# Reshaping a nanobody against a TonB C-terminal domain

The starting design is a 116-residue nanobody set against the strands and neighbouring loops of a TonB C-terminal domain-containing protein from Stenotrophomonas. Every structure and binding outcome here comes from computation, with nothing measured in the lab.

Target sequence: MIGETADVEPKPVEKLPHFPRSIWMRSGSSLTCVVVVLDETGRPQEAIVSYPSRMGLTEQEKQVILSVQWTPAQVGGQVRPSLVSMDFEVR

Starting nanobody: EVQLQASGGGLVQAGGSLRLSCAASRSLSEFIALGWYRQAPGKQRELVASILIGVYESYPDSVKGRFAISRDNAENTVYLQMNSLKPEDTAVYYCNTRDGGFQNFWGQGTQVTVSS

Backbone model:
Amino acid sequence: MIGETADVEPKPVEKLPHFPRSIWMRSGSSLTCVVVVLDETGRPQEAIVSYPSRMGLTEQEKQVILSVQWTPAQVGGQVRPSLVSMDFEVR
Amino acid sequence: EVQLQASGGGLVQAGGSLRLSCAASRSLSEFIALGWYRQAPGKQRELVASILIGVYESYPDSVKGRFAISRDNAENTVYLQMNSLKPEDTAVYYCNTRDGGFQNFWGQGTQVTVSS
């Protein structure tokens, strides 16, 4: 799911924070997927909702998502920018 | 189904320029990543340009400042502008897109040959 062809996949540096309940309440779905761009150091740069389609993030939701630090992706021992997905399910 | 058609390759002298095109069969807005890769004989395929989430461009140091990825959403086409070409840029170049489900789609390659 995370970045194609990476030899070392990004991982959250610490446990993911509690996520705002508003995301899936607005989606109308039991599953919401958010895609995040990470730079070469694993710092998040931008995020969008990839499922459901055409859903946006509020500024508060984006701030929470972009606060998560990740280890960088590596290909052949070289760090590089990547995409990661954060899936939020209602149980 | 997604179809990608890369074109624009050819033979060019060192220091020259080429622009590659990749026509997509779907709107580019359906993809979370657009990219160009290259593969020289005996080497692994490597990323040379990408646009992530429509806004974040990245390039490896080997091509940074010389290559530029761009797109034309009205034409569903991704471009790679290659300037200051070197013999080591000789490779088959491929375009790639990724959808929101992280599925990858590849075009057929186009040969770029840079002579000294």
């Amino acid at each position: 799911m995370i970045g194609e062809t990476a030899d070392v996949e990004p991982k959250p540096v610490e446990k993911l924070p509690h996520f705002p309940r508003s995301i899936w309440m607005r989606s109308g779905s039991s599953l919401t997927c958010v895609v995040v761009v990470l730079d070469e150091t694993g710092r998040p740069q931008e995020a969008i909702v990839s499922y459901p389609s055409r859903m946006g993030l509020t500024e508060q939701e984006k701030q929470v998502i972009l606060s998560v630090q990740w280890t960088p992706a590596q290909v052949g021992g070289q760090v590089r920018p990547s995409l990661v997905s954060m899936d939020f399910e209602v149980r | 189904e997604v179809q990608l058609q890369a074109s624009g390759g050819g033979l060019v002298q060192a220091g020259g320029s080429l622009r590659l095109s990749c026509a997509a069969s779907r709107s580019l807005s359906e993809f979370i990543a657009l990219g160009w890769y290259r593969q020289a004989p005996g080497k692994q395929r490597e990323l040379v340009a990408s646009i992530l989430i429509g806004v974040y461009e990245s390039y490896p140091d080997s091509v940074k400042g010389r290559f530029a990825i761009s797109r034309d959403n009205a034409e569903n086409t991704v471009y790679l502008q290659m300037n200051s070409l070197k013999p080591e840029d000789t490779a088959v170049y491929y375009c790639n897109t990724r959808d929101g489900g992280f599925q990858n789609f590849w075009g057929q390659g186009t040969q770029v040959t840079v002579s000294s």

Numbering is sequential along each chain, without an antibody scheme. The nanobody's CDR2 lays Leu52, Ile53, Val55, Tyr56 and Ser58 across a target surface that includes Val37, Glu46, Ile48, Pro81 and Leu83. Ile32 in CDR1 and Phe102 in CDR3 meet target Val35 and Leu83, while framework Tyr37 rests against target Glu4.

Each variant is built on and compared with the working design, the best so far. Its swaps, all in the nanobody, carry forward only if it ranks higher.

## 1. p.Ile53Arg and p.Arg98Lys

This pair is predicted to weaken binding sharply, leaving no reliable pose. Ile53 sits among target Val35, Val37, Ile48 and Leu83, plausibly a poor home for a long, charged arginine. Arg98 in CDR3 only grazes the target, though its swap may contribute.

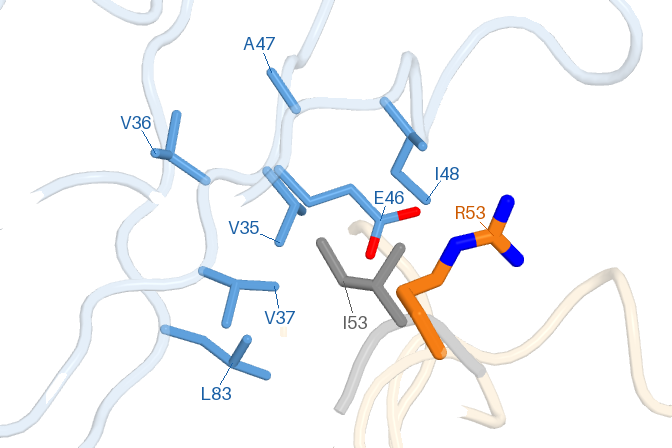
p.Ile53Arg near target Val35, Val37, Ile48 and Leu83, with the old side chain gray, the new one orange and target residues blue. Throughout, dashed lines are the polar contacts of just the one model drawn; the discussion ignores those that don't recur across predictions.

## 2. p.Val55Tyr and p.Gly100Phe

Predicted binding holds about level. Tyr55 adds a hydrogen bond to target Glu46, and Phe100 in CDR3 settles against target Ser50. However, the nanobody's Tyr56 and Ser58 lose target Pro81, which may cancel the gains.

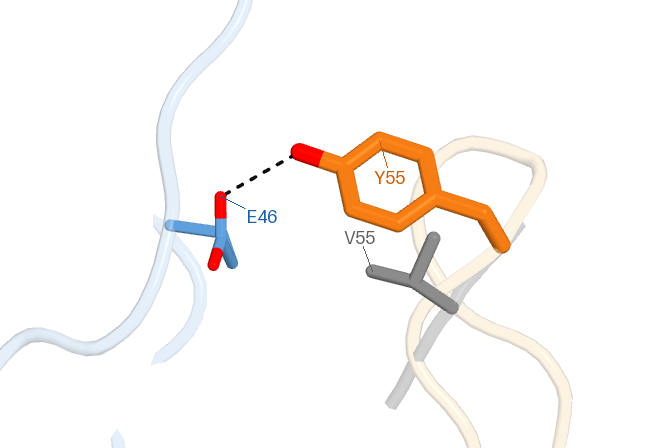
p.Val55Tyr beside target Glu46.

## 3. p.Leu52Ile and p.Phe102Leu

Together these are predicted to weaken binding greatly, and the complex cannot be modelled confidently. Leu52 lies against target Val37 and Leu83, and Phe102 covers target Val35 and Leu83 through Ser85. Both replacements are hydrophobic, so shape probably matters at one or both sites.

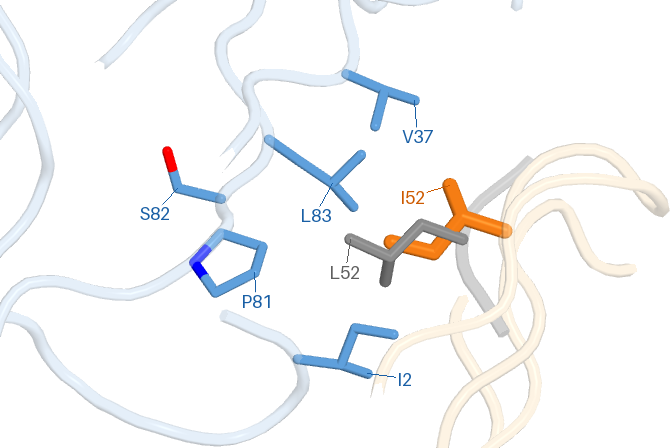
p.Leu52Ile near target Val37, Pro81 and Leu83.

## 4. p.Ile53Phe

This swap alone is predicted to weaken binding severely, with no dependable pose. Phenylalanine is hydrophobic like isoleucine, but its rigid ring is probably too large for the space between target Val35, Val37 and Ile48.

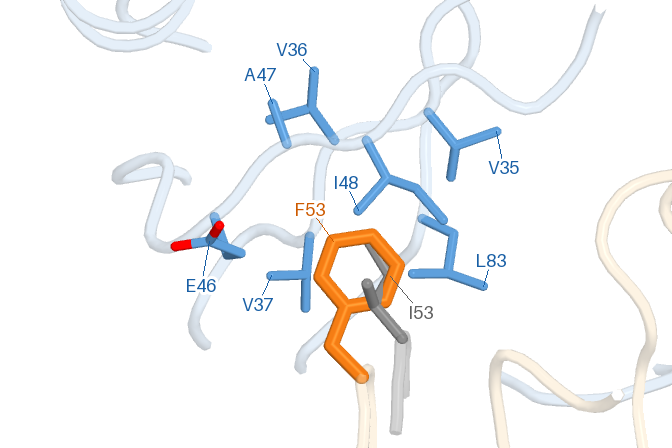
p.Ile53Phe among target Val35, Val37, Ile48 and Leu83.

## 5. p.Ile32Thr, p.Tyr56Phe and p.Asn104Ile

The trio is predicted to weaken binding. Phe56 keeps the tyrosine's contacts, and Ile104 in CDR3 picks up target Gly3. The smaller, more polar Thr32 only brushes target Val35 and Leu83, making it the likeliest cause, though it is not tested alone.

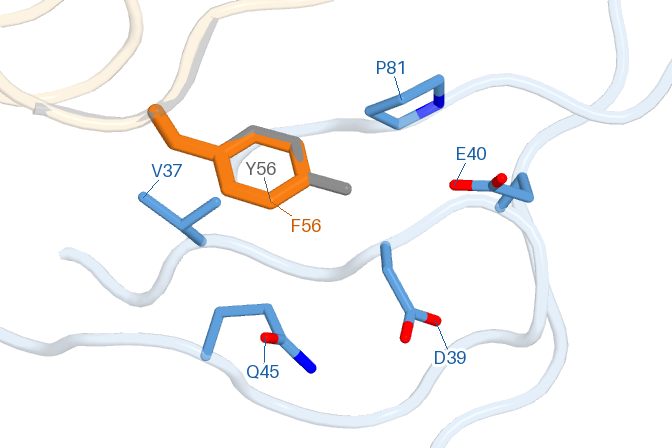
p.Tyr56Phe beside target Val37, Asp39, Gln45 and Pro81.

## 6. p.Ala33Asn and p.Tyr56Pro

Predicted binding weakens drastically, and no convincing pose emerges. Proline cannot reproduce the tyrosine's reach across target Val37, Asp39, Gln45 and Pro81, and it constrains the backbone. Ala33 in CDR1 sits just off target Leu83, where asparagine might also fit poorly.

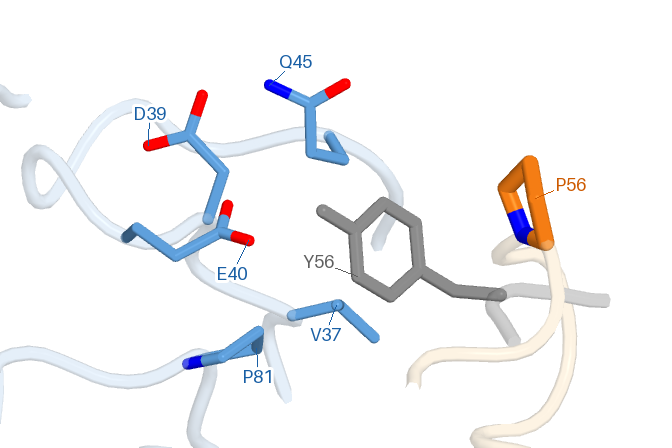
p.Tyr56Pro near target Val37, Asp39, Gln45 and Pro81, with the variant overlaid on the earlier design's pose.

## 7. p.Ile53Leu, p.Tyr56Phe and p.Arg98Thr

These leave predicted binding essentially unchanged. Leu53 covers the isoleucine's patch plus target Ala47, Phe56 preserves the ring's contacts, and Thr98 stays peripheral. The hydroxyl of the nanobody's Tyr56 appears dispensable here.

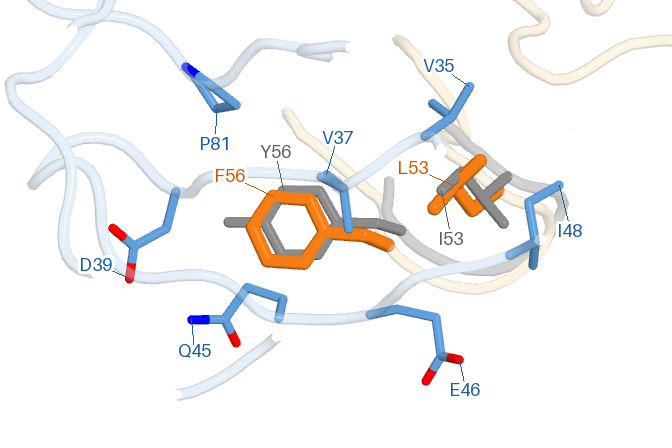
p.Ile53Leu and p.Tyr56Phe against target Val35, Val37, Gln45, Ile48 and Pro81.

## 8. p.Gly54Glu and p.Val55Ser

The pair is predicted to strengthen binding, and both swaps enter the working design. Previously, Gly54 made no lasting contact and Val55 simply leaned on target Glu46. Now both positions form backbone hydrogen bonds with that glutamate, and Ser55 adds a further hydrogen bond. This polar pairing plausibly suits a charged residue better than valine does.

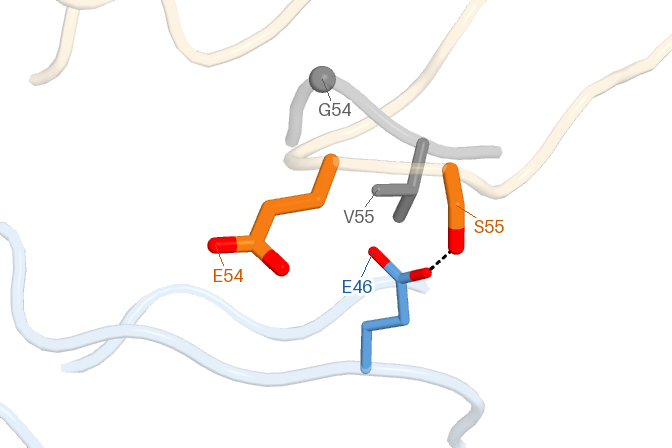
p.Gly54Glu and p.Val55Ser beside target Glu46.

## 9. p.Leu34Ala and p.Ile53Phe

A large weakening is predicted, with no trustworthy pose. Leu34 in CDR1 only skims target Ile2. Phe53 has already been very costly alone, so crowding near target Val35 and Ile48 could explain the result.

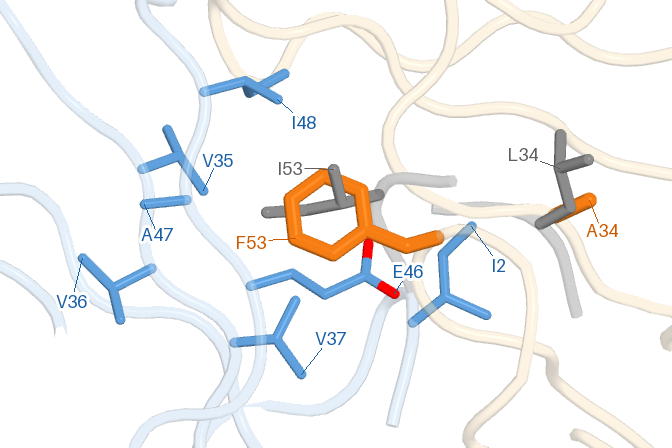
p.Leu34Ala and p.Ile53Phe with target Ile2, Val35, Val37 and Ile48.

## 10. p.Ile53Leu and p.Gly100Pro

This combination is predicted to strengthen binding and becomes the working design. The contacts do not show why: Leu53 meets the same target residues as isoleucine, and Pro100, like glycine, hardly reaches target Ser50. Proline may stiffen CDR3 helpfully.

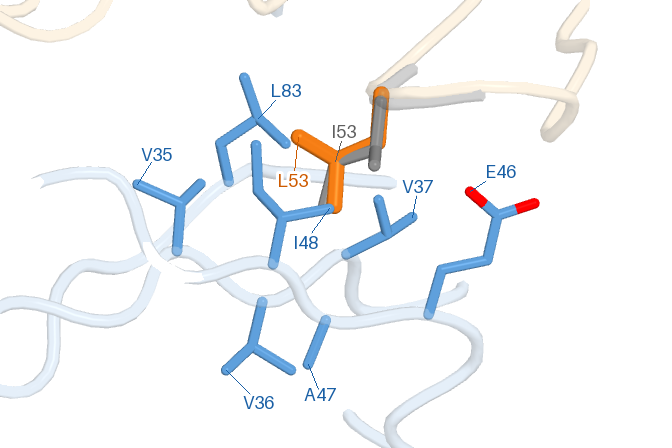
p.Ile53Leu among target Val35, Val37, Ile48 and Leu83.

## 11. p.Leu53Thr and p.Pro100Tyr

These are predicted to weaken binding substantially. Thr53 hydrogen-bonds to target Glu46 but gives up target Val35 and Leu83, while Tyr100 presses against target Ile48 and Ser50. The nanobody's Phe102 loses target Leu83 and Val84, suggesting that the new contacts come with an unfavorable shift.

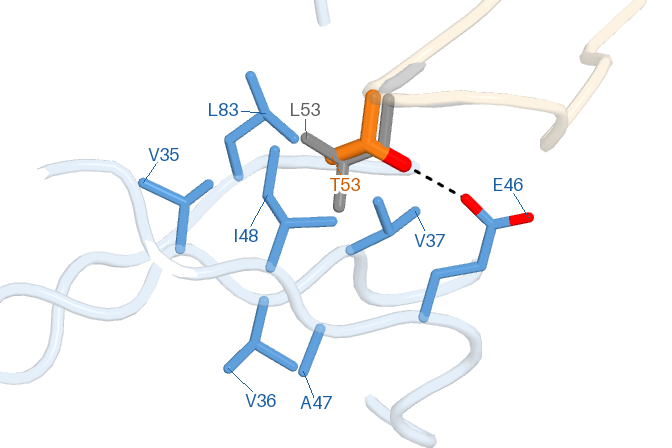
p.Leu53Thr near target Val35, Val37, Glu46 and Ile48.

## 12. p.Gly35Trp and p.Ser50Gln

Binding is predicted to weaken. Trp35 in CDR1 finds no stable contact, and Gln50 in CDR2 loses the serine's hold on target Ile2. The nanobody's Ala33 and Tyr37 lose that isoleucine too, so the added bulk may displace the target's N-terminus.

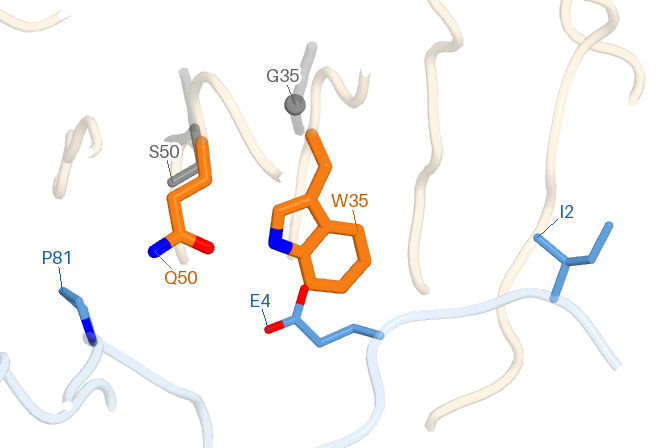
p.Gly35Trp and p.Ser50Gln near target Ile2, Glu4 and Pro81.

## 13. p.Ser58Met, p.Asn96Leu and p.Asn104Thr

The predicted effect is roughly neutral. Met58 and CDR3's Leu96 firm up light contacts with target Pro81 and Ile2, respectively, and position 104 moves its hydrogen bond from the backbone of target Gly3 to that of Ile2. The nanobody's Leu52 loses target Pro81 and Ser82, perhaps offsetting the gains.

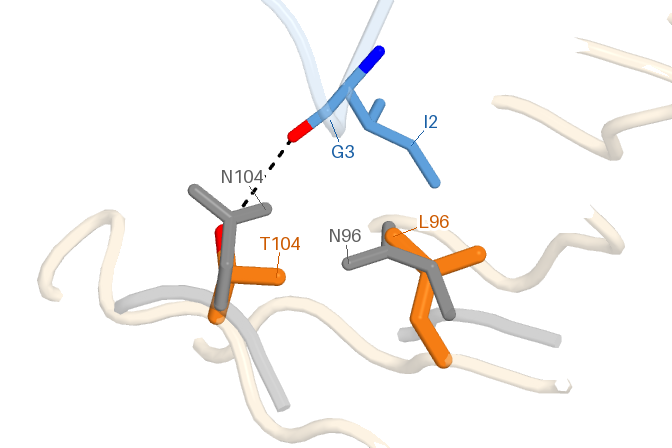
p.Asn96Leu and p.Asn104Thr beside target Ile2 and Gly3.

## 14. p.Leu53Gly, p.Arg98Ala and p.Pro100Ile

This set is predicted to strengthen binding, and all three swaps carry forward. Gly53 surrenders the leucine's extensive packing, Ala98 drops most of the arginine's glancing contacts, and Ile100 rests on target Ser50. Elsewhere, the nanobody's Ile32 trades target Leu83 for Ile48, Tyr56 gains a backbone hydrogen bond to target Glu46, and Asn96 settles on target Ile2. Glycine may let CDR2 reseat, but no swap can be credited individually.

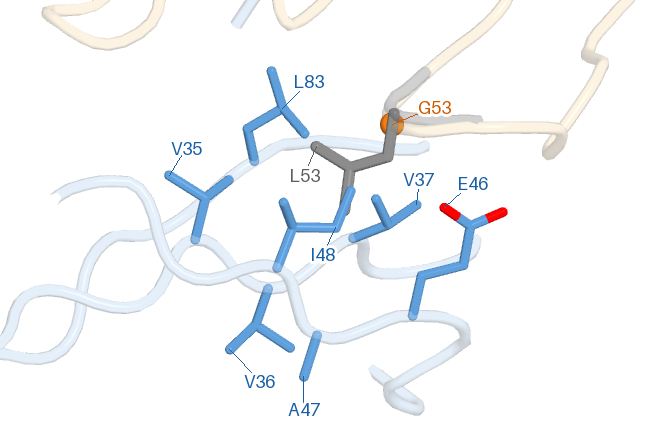
p.Leu53Gly near target Val35, Val37, Glu46, Ile48 and Leu83.

## 15. p.Ile100Met

Methionine is predicted to strengthen binding and joins the working design. It lies against target Ser50 as isoleucine does, while the nanobody's Ile32 regains target Leu83. A flexible, unbranched chain may let the loops settle more comfortably.

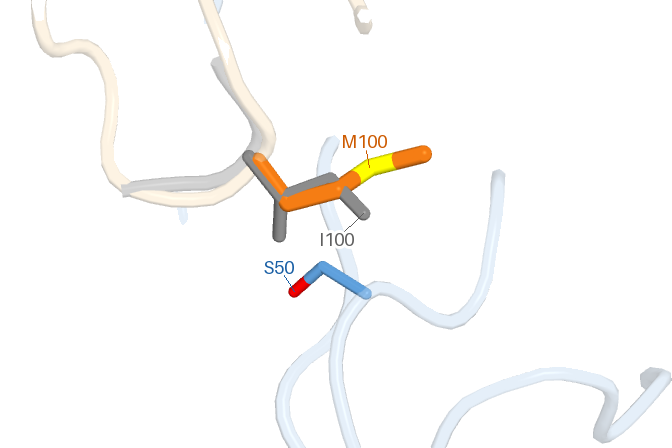
p.Ile100Met beside target Ser50.

## 16. p.Gly53Arg

Arginine is predicted to weaken binding dramatically, leaving the pose uncertain. Gly53 sits just off target Val37, Glu46 and Ile48. Despite the nearby negative charge, there is probably too little room for arginine, consistent with the first variant.

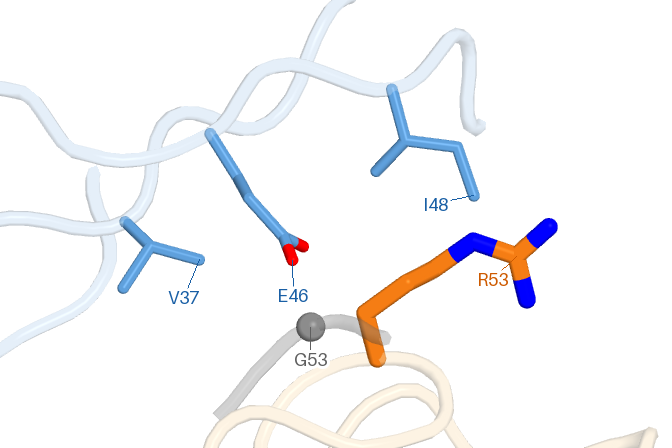
p.Gly53Arg near target Val37, Glu46 and Ile48.

## 17. p.Leu52Phe and p.Tyr56Asp

Predicted binding weakens steeply, with no credible pose. A ring may overfill the space Leu52 occupies between target Ile2, Val37, Pro81 and Ser82. Asp56 removes aromatic packing and could bring negative charge near target Asp39. Either might be responsible.

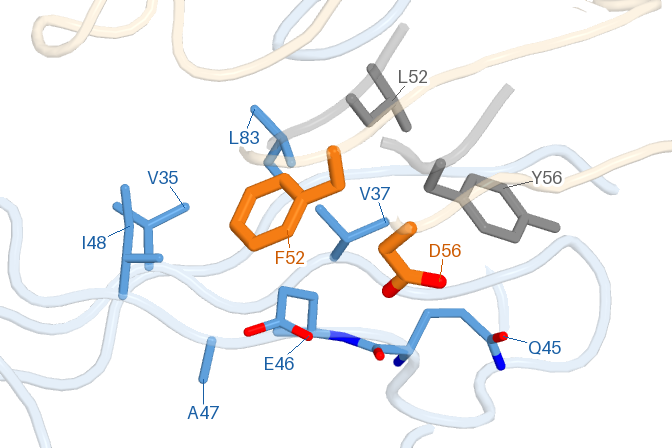
p.Leu52Phe and p.Tyr56Asp near target Val37, Gln45, Glu46 and Leu83.

## 18. p.Ala33Gly, p.Leu52Lys and p.Asn96Phe

These are predicted to weaken binding greatly. Phe96 keeps contact with target Ile2, but Gly33 loosens from it and Lys52 loses it, placing a charged side chain by target Val37 and Leu83. The nanobody's Tyr37, Ser58 and Phe102 also shed contacts, suggesting a wider disturbance.

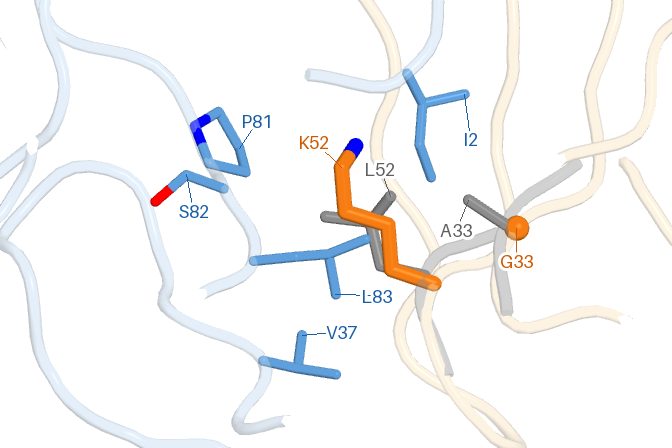
p.Ala33Gly and p.Leu52Lys near target Ile2, Val37, Pro81 and Leu83.

## What this target wants from a binder

The best design overall is variant 15, which carries p.Ile53Gly, p.Gly54Glu, p.Val55Ser, p.Arg98Ala and p.Gly100Met. It has a confidently modelled interface and is predicted to bind far more strongly than the start.

Final nanobody: EVQLQASGGGLVQAGGSLRLSCAASRSLSEFIALGWYRQAPGKQRELVASILGESYESYPDSVKGRFAISRDNAENTVYLQMNSLKPEDTAVYYCNTADMGFQNFWGQGTQVTVSS

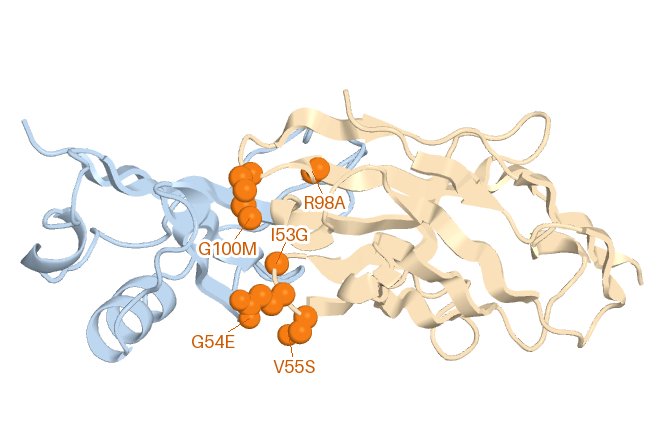
The final complex, with the target pale blue, the nanobody pale orange and side chains that differ from the start as orange spheres.

The predictions favor a hydrophobic centre: nanobody Ile32 and Phe102 over target Val35 and Leu83, Leu52 against target Val37 and Pro81, and an aromatic ring at 56. Every variant changing 32, 52 or 102 fares worse, though always alongside other swaps.

Around that centre, they favor hydrogen bonds from nanobody positions 54 to 56 to target Glu46, with serine at 55. Glu54 contributes through a backbone bond, and its charge, close to that of target Glu46, is not shown to help. Methionine is preferred to isoleucine at 100, and alanine suffices at 98. Nanobody Ala33, Tyr37, Asn96, Asn104 and Trp106 hold the target's N-terminus.

Position 53 accommodates glycine, leucine or isoleucine, and the predictions argue clearly against arginine or phenylalanine there. Less certainly, they discourage threonine at 53 paired with tyrosine at 100, charge at 52, proline or aspartate at 56, and added bulk at nanobody positions 35 and 50.